# Shaping a minibinder for sarcosine oxidase subunit gamma

The starting design was a 90-residue helical minibinder that rested its second and third helices against sarcosine oxidase subunit gamma from Novosphingobium.

Target sequence: MTEFFVSPAKALFALDLWDAADIVPRDIVLPGPGRALLGAGGAVLRVGPRRWWLDGAGLIADEALAGRGGLTEIGGGWARVRLVGDWRDLVMQSGLFDAEAPAFDPGAVAVTPLCHAPCVLHVRAQTWCEVFVAASHLAHCLAHWRELGWQQGVGT

Starting design: MPPPTREELRDVLERFIAAMEEIVADGPPRLRQDARILLRVFRRLRRKGTYNDANLRRQADYLRAIAKEHPTARLRSALAAVEALERRRR

The predicted pose of the binder on its target:
């Protein structure tokens, strides 16, 4: 079955570090390029050379940055879509992105347009992934995915 | 106007595949990577039999972008075939 589930991206923050070094407190490990780390309080996604997304409230305190970075609430600009089933096929039909590459396994993150919309992909399991879609493009992406035979799932 | 038949849609898909195979073999390096991705998509659609009017129309947009930068006879043939079906749409 090929289903999608939509929810708001609530406690989502962008962390920008403007120093070349990864100087974040040792109680938070920042993932390397193309990766995410799941923790008890949420997830940390590497989305750029000096940028991570923090999916969860309070993952990093502002004083821990010591003036060497910035923390911005971005949840209002994004929608969260869970794709369950043959999601790699959907992604490859939605953008020029090789979702079948071996390195694109659980824990992987990609920043790529889908349906001509800015998206961040986070592979959660072999059978599902999470897509953050720019909120202004959500309706277009969902319409595109419905035309490809995907349906909004029941119960979530 | 009648909808495209399965055979007509399959013919368009085969032309899409042939056009991408040519670019993989002989196209500019940047376009070869895009063509490889598209070729994987098209071959999966062929293998699973899941091609339809909607997904071929969506994929044609990528071929139009490629044809603007790198026109070939096979790209023109593939695009002519899908555009003939678009003219028949209800």
């Amino acid at each position: 079955m090929t289903e999608f589930f939509v929810s708001p991206a609530k406690a989502l923050f962008a962390l920008d570090l403007w120093d070349a070094a990864d100087i974040v407190p040792r109680d938070i490990v920042l993932p390397g390029p193309g990766r995410a780390l799941l923790g008890a309080g949420g997830a940390v996604l590497r989305v750029g050379p000096r940028r991570w997304w923090l999916d969860g409230a309070g993952l990093i305190a502002d004083e821990a940055l010591a003036g060497r970075g910035g923390l911005t609430e971005i949840g209002g600009g994004w929608a969260r879509v869970r794709l369950v089933g043959d999601w790699r096929d959907l992604v490859m039909q939605s953008g020029l992105f090789d979702a079948e590459a071996p390195a694109f396994d659980p824990g992987a993150v990609a920043v790529t347009p889908l349906c001509h919309a800015p998206c961040v992909l986070h592979v959660r399991a072999q059978t599902w992934c999470e897509v953050f879609v720019a909120a202004s493009h959500l309706a277009h992406c969902l319409a595109h995915w419905r035309e490809l035979g995907w349906q909004q799932g029941v119960g979530t | 106007m009648p909808p495209p038949t399965r055979e007509e849609l399959r013919d368009v898909l085969e032309r899409f595949i042939a056009a991408m195979e040519e670019i993989v073999a002989d196209g500019p390096p940047r376009l070869r990577q895009d063509a490889r991705i598209l070729l994987r998509v098209f071959r999966r659609l062929r293998r699973k039999g899941t091609y339809n009017d909607a997904n071929l129309r969506r994929q044609a947009d990528y071929l139009r972008a490629i044809a603007k930068e790198h026109p070939t006879a096979r790209l023109r043939s593939a695009l002519a075939a899908v555009e003939a079906l678009e003219r028949r749409r209800r």

Every structure and every verdict on binding here came from computation, not from experiment.

On binder helix 2, Asp34, Ile37 and Leu38 gathered around the target's loop residue Leu96, and Val41 met target Met92. The binder's Arg40, Arg44 and Lys48 formed salt bridges with an acidic patch on the target, made of Asp86, Asp89, Asp98 and Glu100. On helix 3, Gln59 and Tyr62 hydrogen-bonded to the target backbone, while Ala54 and Arg58 faced the target helix bearing His144 and Glu147.

Each candidate was made from the working design, meaning the best one so far, and was compared with it.

## The connecting loop and helix 3

The first candidate, T50V, scored below the starting design. Neither threonine nor the similarly sized valine held a steady target contact from this loop between binder helices 2 and 3. Nearby, binder Lys48 gained a salt bridge to target Asp89 and binder Arg44 lost one to target Asp86, an exchange that did not clearly explain the drop.

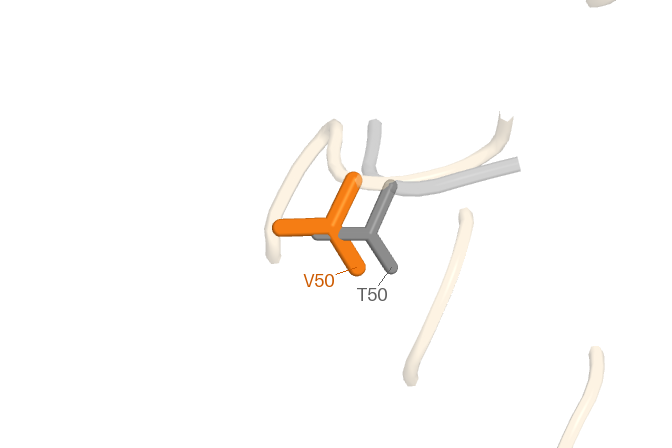
T50V, with the old side chain in gray and the new in orange; target residues, blue in close-ups, are too distant to appear here. These views use one predicted model apiece and draw its polar contacts as dashes; some don't hold up in repeat predictions, and the text doesn't count them.

In the same loop, N52Q was predicted to be neutral and was not kept. Asparagine had no lasting contact with the target, and glutamine, one methylene longer, only grazed its Glu147 and Leu148.

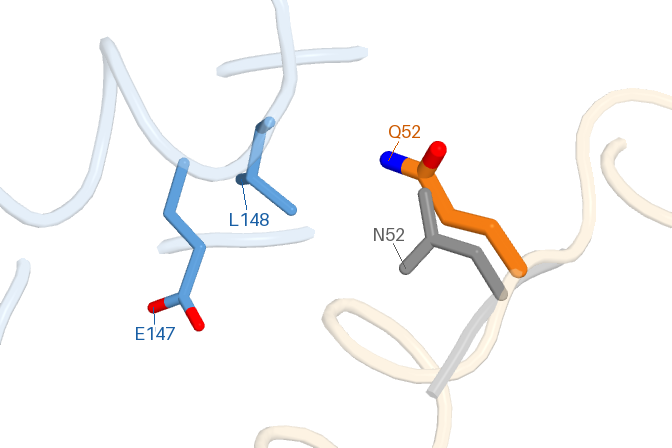
N52Q beside target Glu147 and Leu148.

R58F, on helix 3, outperformed the starting design in silico and became the working design. Arginine had leaned on target His144 and paired with Glu147. Phenylalanine gave up that salt bridge but settled among target Gln93, Ser94, Cys115, His116 and His144. Binder Asn55 also gained contact with target Leu148, and binder Tyr62 with target His116. Fitting a ring into this site plausibly repaid the lost charge pair.

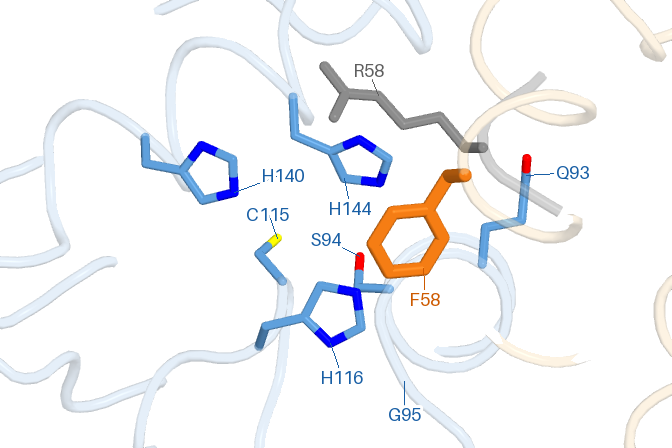
R58F among target Gln93, Ser94, Cys115, His116 and His144.

Enlarging the ring with F58W was predicted to be harmless, though no improvement, so Phe58 stayed. Tryptophan kept target Cys115, His116 and His144, left Gln93 and Ser94, and reached His140. It also hydrogen-bonded to His144, something a phenyl ring is not equipped for, and the gains and losses appeared to cancel.

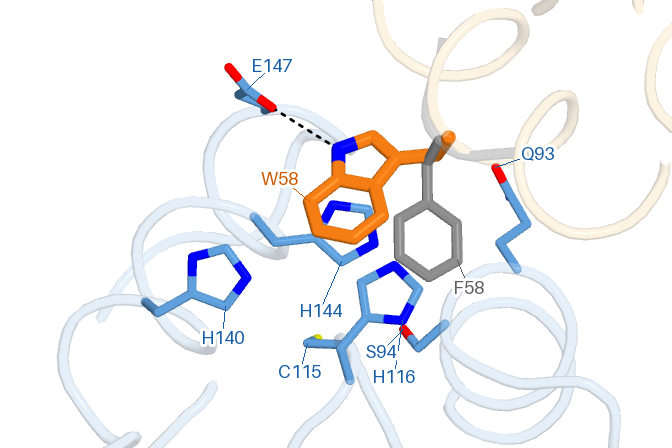
F58W with target Cys115, His116, His140 and His144.

F58Y underperformed the working design in silico. Tyrosine adds only a hydroxyl, yet of phenylalanine's target neighbours it retained just His144. Since the larger tryptophan was tolerated, bulk alone was an unlikely cause; a polar group at the ring's tip may have been hard to accommodate.

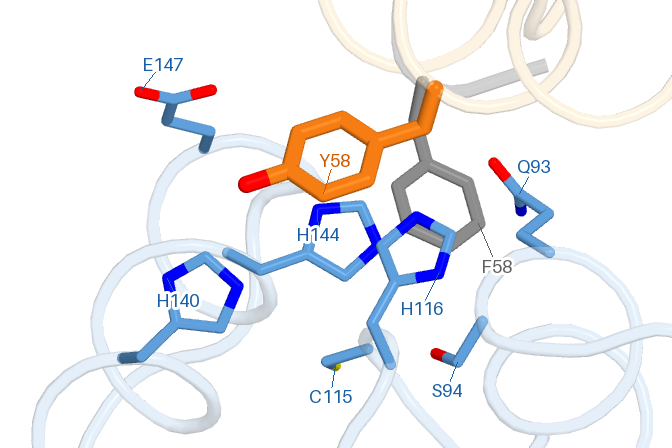
F58Y near target Ser94, Cys115, His116 and His144.

## Across the two contacting helices

At the end of helix 2, K48M was predicted to be harmful. Lysine had formed a salt bridge with target Asp86, whereas methionine, similarly long but uncharged, found no stable partner. Positive charge seemed to be what suited this edge of the acidic patch.

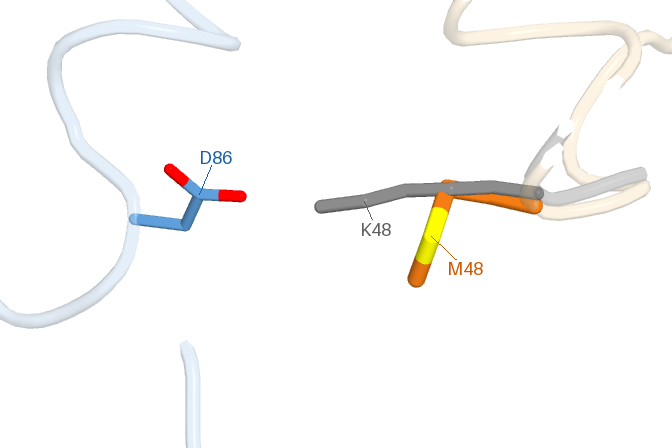
K48M opposite target Asp86.

The candidate L38I+R40W+F58L scored far below the working design and could not be placed reliably on the target. Before the change, binder Leu38 had touched target Leu96, binder Arg40 had met target Met92 and Asp98, and Phe58 had filled its site beside the target histidines. Branching, charge and ring shape all changed at once, so no single replacement could be blamed.

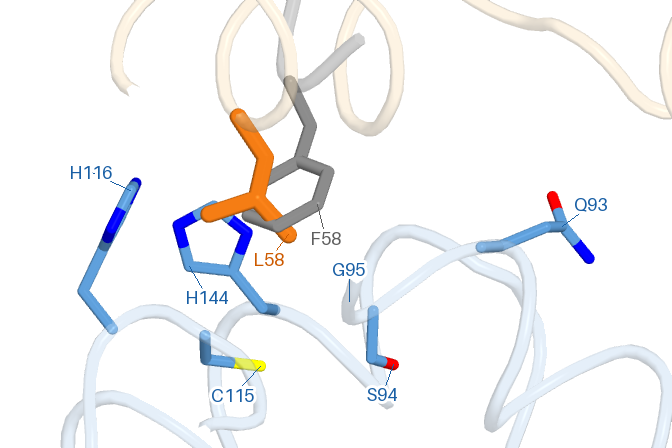
F58L with target Gln93, Ser94, Gly95, Cys115, His116 and His144.

F58Q scored level with the working design, which kept its phenylalanine. Glutamine shifted toward the target helix, lying against His144 and Leu148 and hydrogen-bonding to Glu147 and the His144 backbone. Binder Tyr62 gained hydrogen bonds to the target backbone, while binder Asn55 lost its hold on target Gln93 and Leu148. Polar bonding could apparently stand in for the ring's fit.

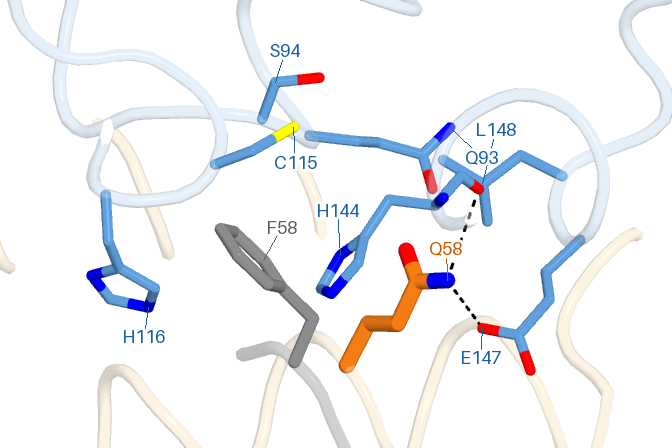
F58Q near target His116, His144, Glu147 and Leu148.

V41I, in the middle of helix 2, was predicted to be beneficial and was carried forward. Like valine, isoleucine rested on target Met92, and its extra carbon may have filled the space beside that nonpolar side chain more snugly. Binder Phe58 also reached target Gly95, and binder Gln59 moved its hydrogen bond from the backbone of target Gln93 to that of Met92.

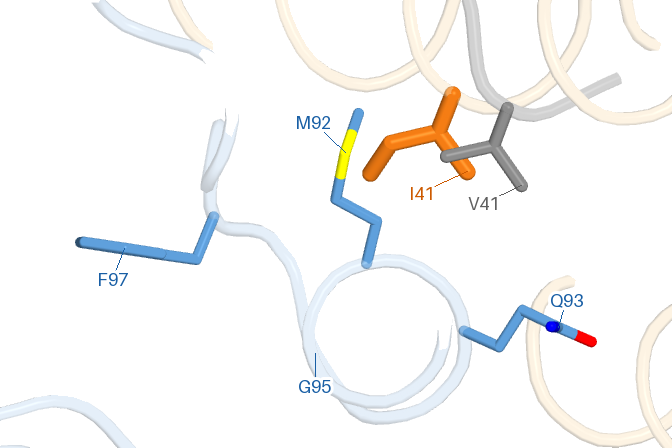
V41I with target Met92, Gln93, Gly95 and Phe97.

Together, D34A+I37A+N52T were predicted to be strongly deleterious, leaving no trustworthy model of the complex. Binder Asp34 and Ile37 had both lain against target Leu96, with Ile37 extending to Phe97 and Asp98, while binder Asn52 only skimmed target Glu147 and Leu148. Trimming the helix 2 side chains to methyl groups may have uncovered Leu96, although the loop replacement could also have contributed.

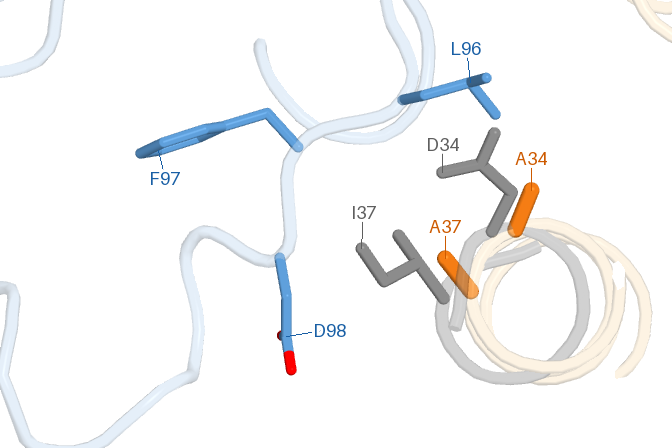
D34A and I37A facing target Leu96, Phe97 and Asp98.

## The surface around target Gln93

With T50V+N52Q+N55Y, the binder scored above the working design and took its place. At the start of helix 3, Tyr55 lay against target Gln93, where asparagine had made a hydrogen bond. Binder Gln52 turned a glancing contact with target Leu148 into a firmer one, while Val50, like threonine, only brushed the target. Binder Ile41 additionally reached target Phe97 and Asp98.

On the starting design, T50V alone had scored lower and N52Q alone had been neutral. The surrounding sequence had since changed, however, so the gain could not be assigned to tyrosine.

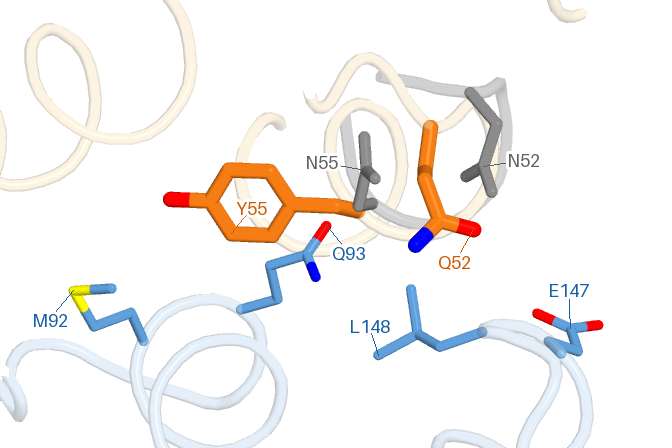
N55Y and N52Q with target Met92, Gln93, Glu147 and Leu148.

Y55Q made no appreciable difference in silico and was set aside. Glutamine lay against target Gln93 as tyrosine had, suggesting that this contact did not need an aromatic ring. Other contacts shifted both ways: binder Asp61 gained a hydrogen bond to target His116, and binder Ile41 lost touch with target Asp98.

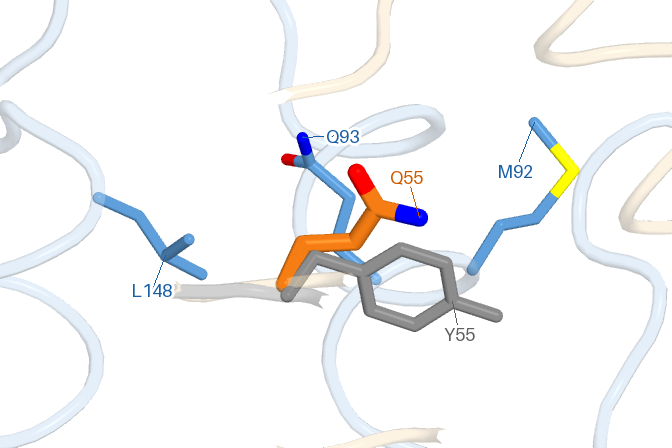
Y55Q beside target Met92, Gln93 and Leu148.

The combination Q33R+R44K+Y55Q was predicted to be helpful, and all three replacements entered the working design. Position 33, on helix 2, had no persistent target contact before or after. Binder Lys44 kept arginine's salt bridge to target Asp98, but lost the one to Glu100 and the contact with Met92. Binder Gln55 now hydrogen-bonded to target Gln93, as amides readily do with each other, and Val50 closed in on the same residue. Because Y55Q alone had been neutral, the gain probably required at least one of the other replacements.

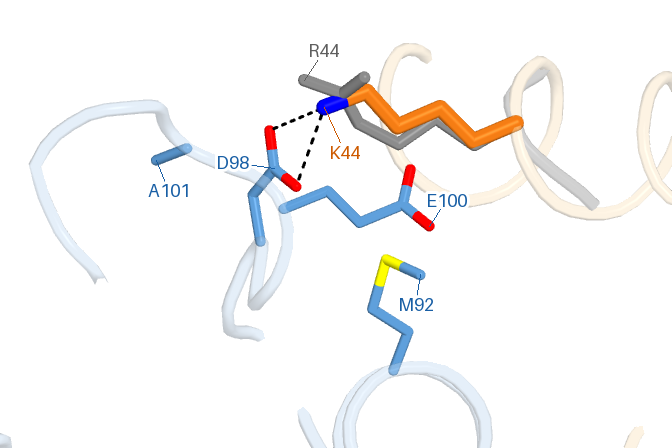
R44K with target Met92, Asp98, Glu100 and Ala101.

## The target's Leu96 loop and its polar flanks

I37N, on helix 2, was predicted to be neutral and was not adopted. Isoleucine had sat against target Leu96, which the polar asparagine hardly reached, and binder Asp34 lost its contact there too. Among other shifts, binder Gln59 gained a hydrogen bond to the backbone of target Gly95. A large nonpolar side chain at position 37 thus seemed dispensable in this design.

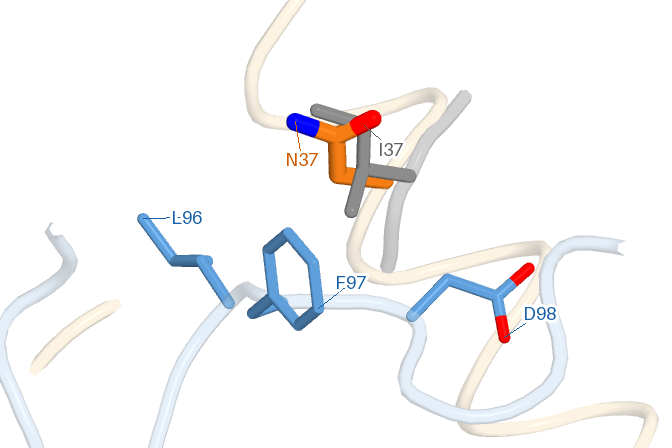
I37N next to target Leu96, Phe97 and Asp98.

One helical turn along, R40N scored about the same as the working design, so arginine remained. Its salt bridge with target Asp98 gave way to a faint contact from the shorter, uncharged asparagine. Binder Lys44 also paired with Asp98, which may have made the loss affordable.

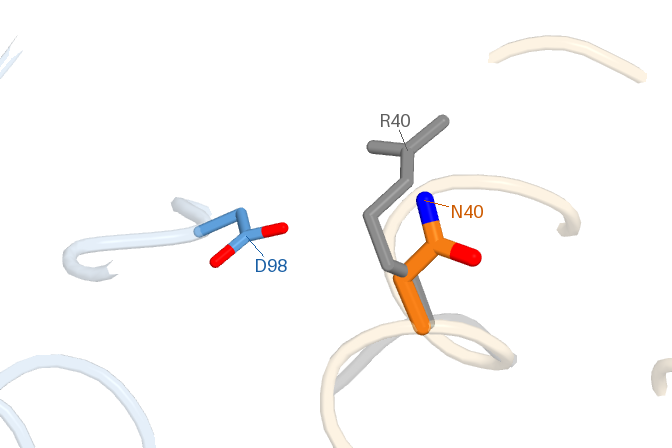
R40N opposite target Asp98.

Q55K underperformed by a wide margin in silico. Lysine preserved glutamine's hydrogen bond and contact with target Gln93 and even reached Leu148, so the local contacts did not explain the result. Elsewhere, binder Ile41, Lys44 and Val50 lost close contact with target Phe97, Asp98 and Gln93, respectively, although Lys44 gained a salt bridge to Glu100. The uncharged asparagine, tyrosine and glutamine had all been accommodated at position 55, so the cost of partly burying a charge was one possible cause.

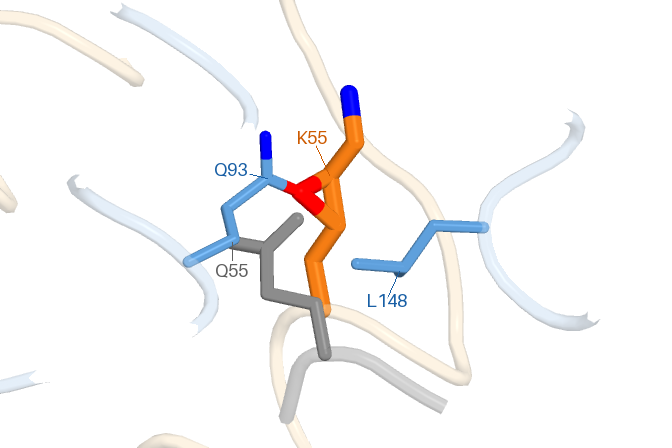
Q55K with target Gln93 and Leu148.

R40K+K44R+Q52N was predicted to be deleterious, though each replacement was chemically conservative. Binder Lys40 maintained the salt bridge to target Asp98, while Arg44 left that residue to pair with target Asp86, Asp89 and Glu100. In the binder loop, the shorter Asn52 lost glutamine's contact and backbone hydrogen bond with target Leu148. Binder Ile41 also withdrew from target Leu96 and Phe97. These losses may have outweighed the added salt bridges, but the separate effects were not resolved.

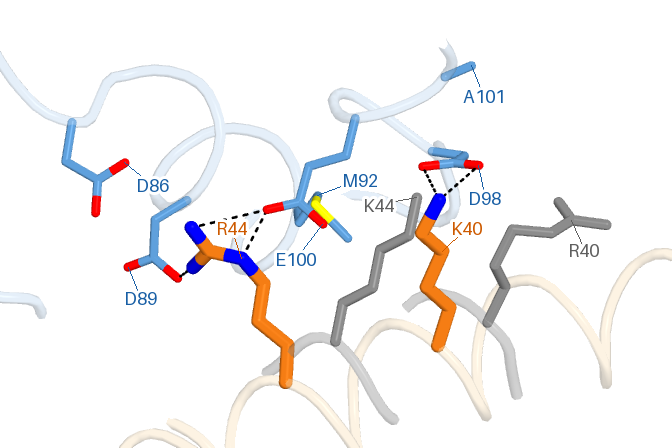
K44R and R40K among target Asp86, Asp89, Met92, Asp98 and Glu100.

D34M, early in helix 2, was predicted to be harmless but brought no gain, and aspartate stayed. Both side chains lay against target Leu96. Methionine would ordinarily be the better partner for leucine, so the tie suggested that nonpolar character counted for little at this position.

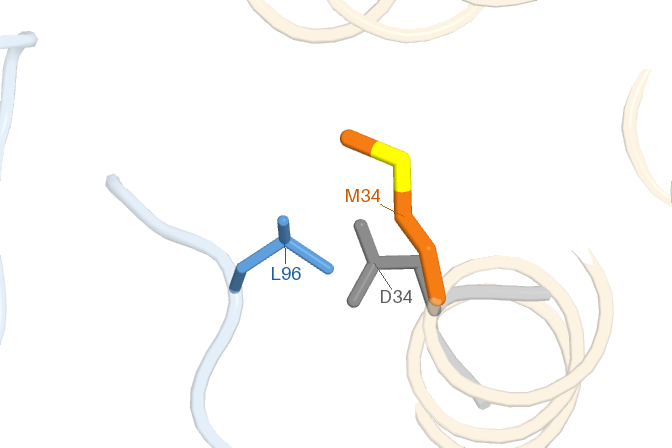
D34M beside target Leu96.

## The interface as a whole

The best design was the one produced by Q33R+R44K+Y55Q. Relative to the start it carried Q33R+V41I+R44K+T50V+N52Q+N55Q+R58F, and it scored far above that design, with a confidently modelled interface.

Final design: MPPPTREELRDVLERFIAAMEEIVADGPPRLRRDARILLRIFRKLRRKGVYQDAQLRFQADYLRAIAKEHPTARLRSALAAVEALERRRR

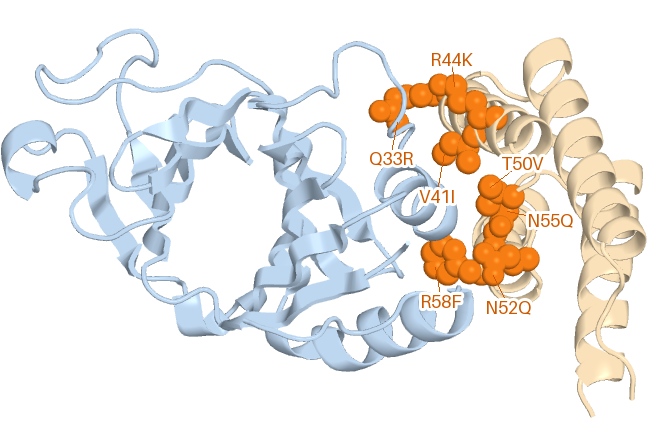
The final complex, with the target in pale blue, the binder in pale orange and the side chains that differ from the start as orange spheres.

The predictions favored close nonpolar fit at two binder positions: isoleucine at 41, against target Met92 and the Leu96 loop, and phenylalanine at 58, beside target Cys115, His116 and His144. Tryptophan or glutamine served about as well at 58, whereas arginine and tyrosine did worse. Binder Leu38, Leu45, Gln59 and Tyr62 completed the modelled centre of the interface, though none was varied alone.

Around that centre, the predictions favored an uncharged glutamine or tyrosine at 55, facing target Gln93, and a positive charge at 48, facing the acidic patch. Binder Lys44, paired with target Asp98, and binder Gln52, reaching target Leu148, belonged to helpful combinations without earning individual credit. Positions 34, 37 and 40 each tolerated a single change of character.

The changes to avoid, by these predictions, were lysine at 55, tyrosine at 58, loss of the charge at 48, and combinations that disturbed the binder's cover of target Leu96 along with other contacts.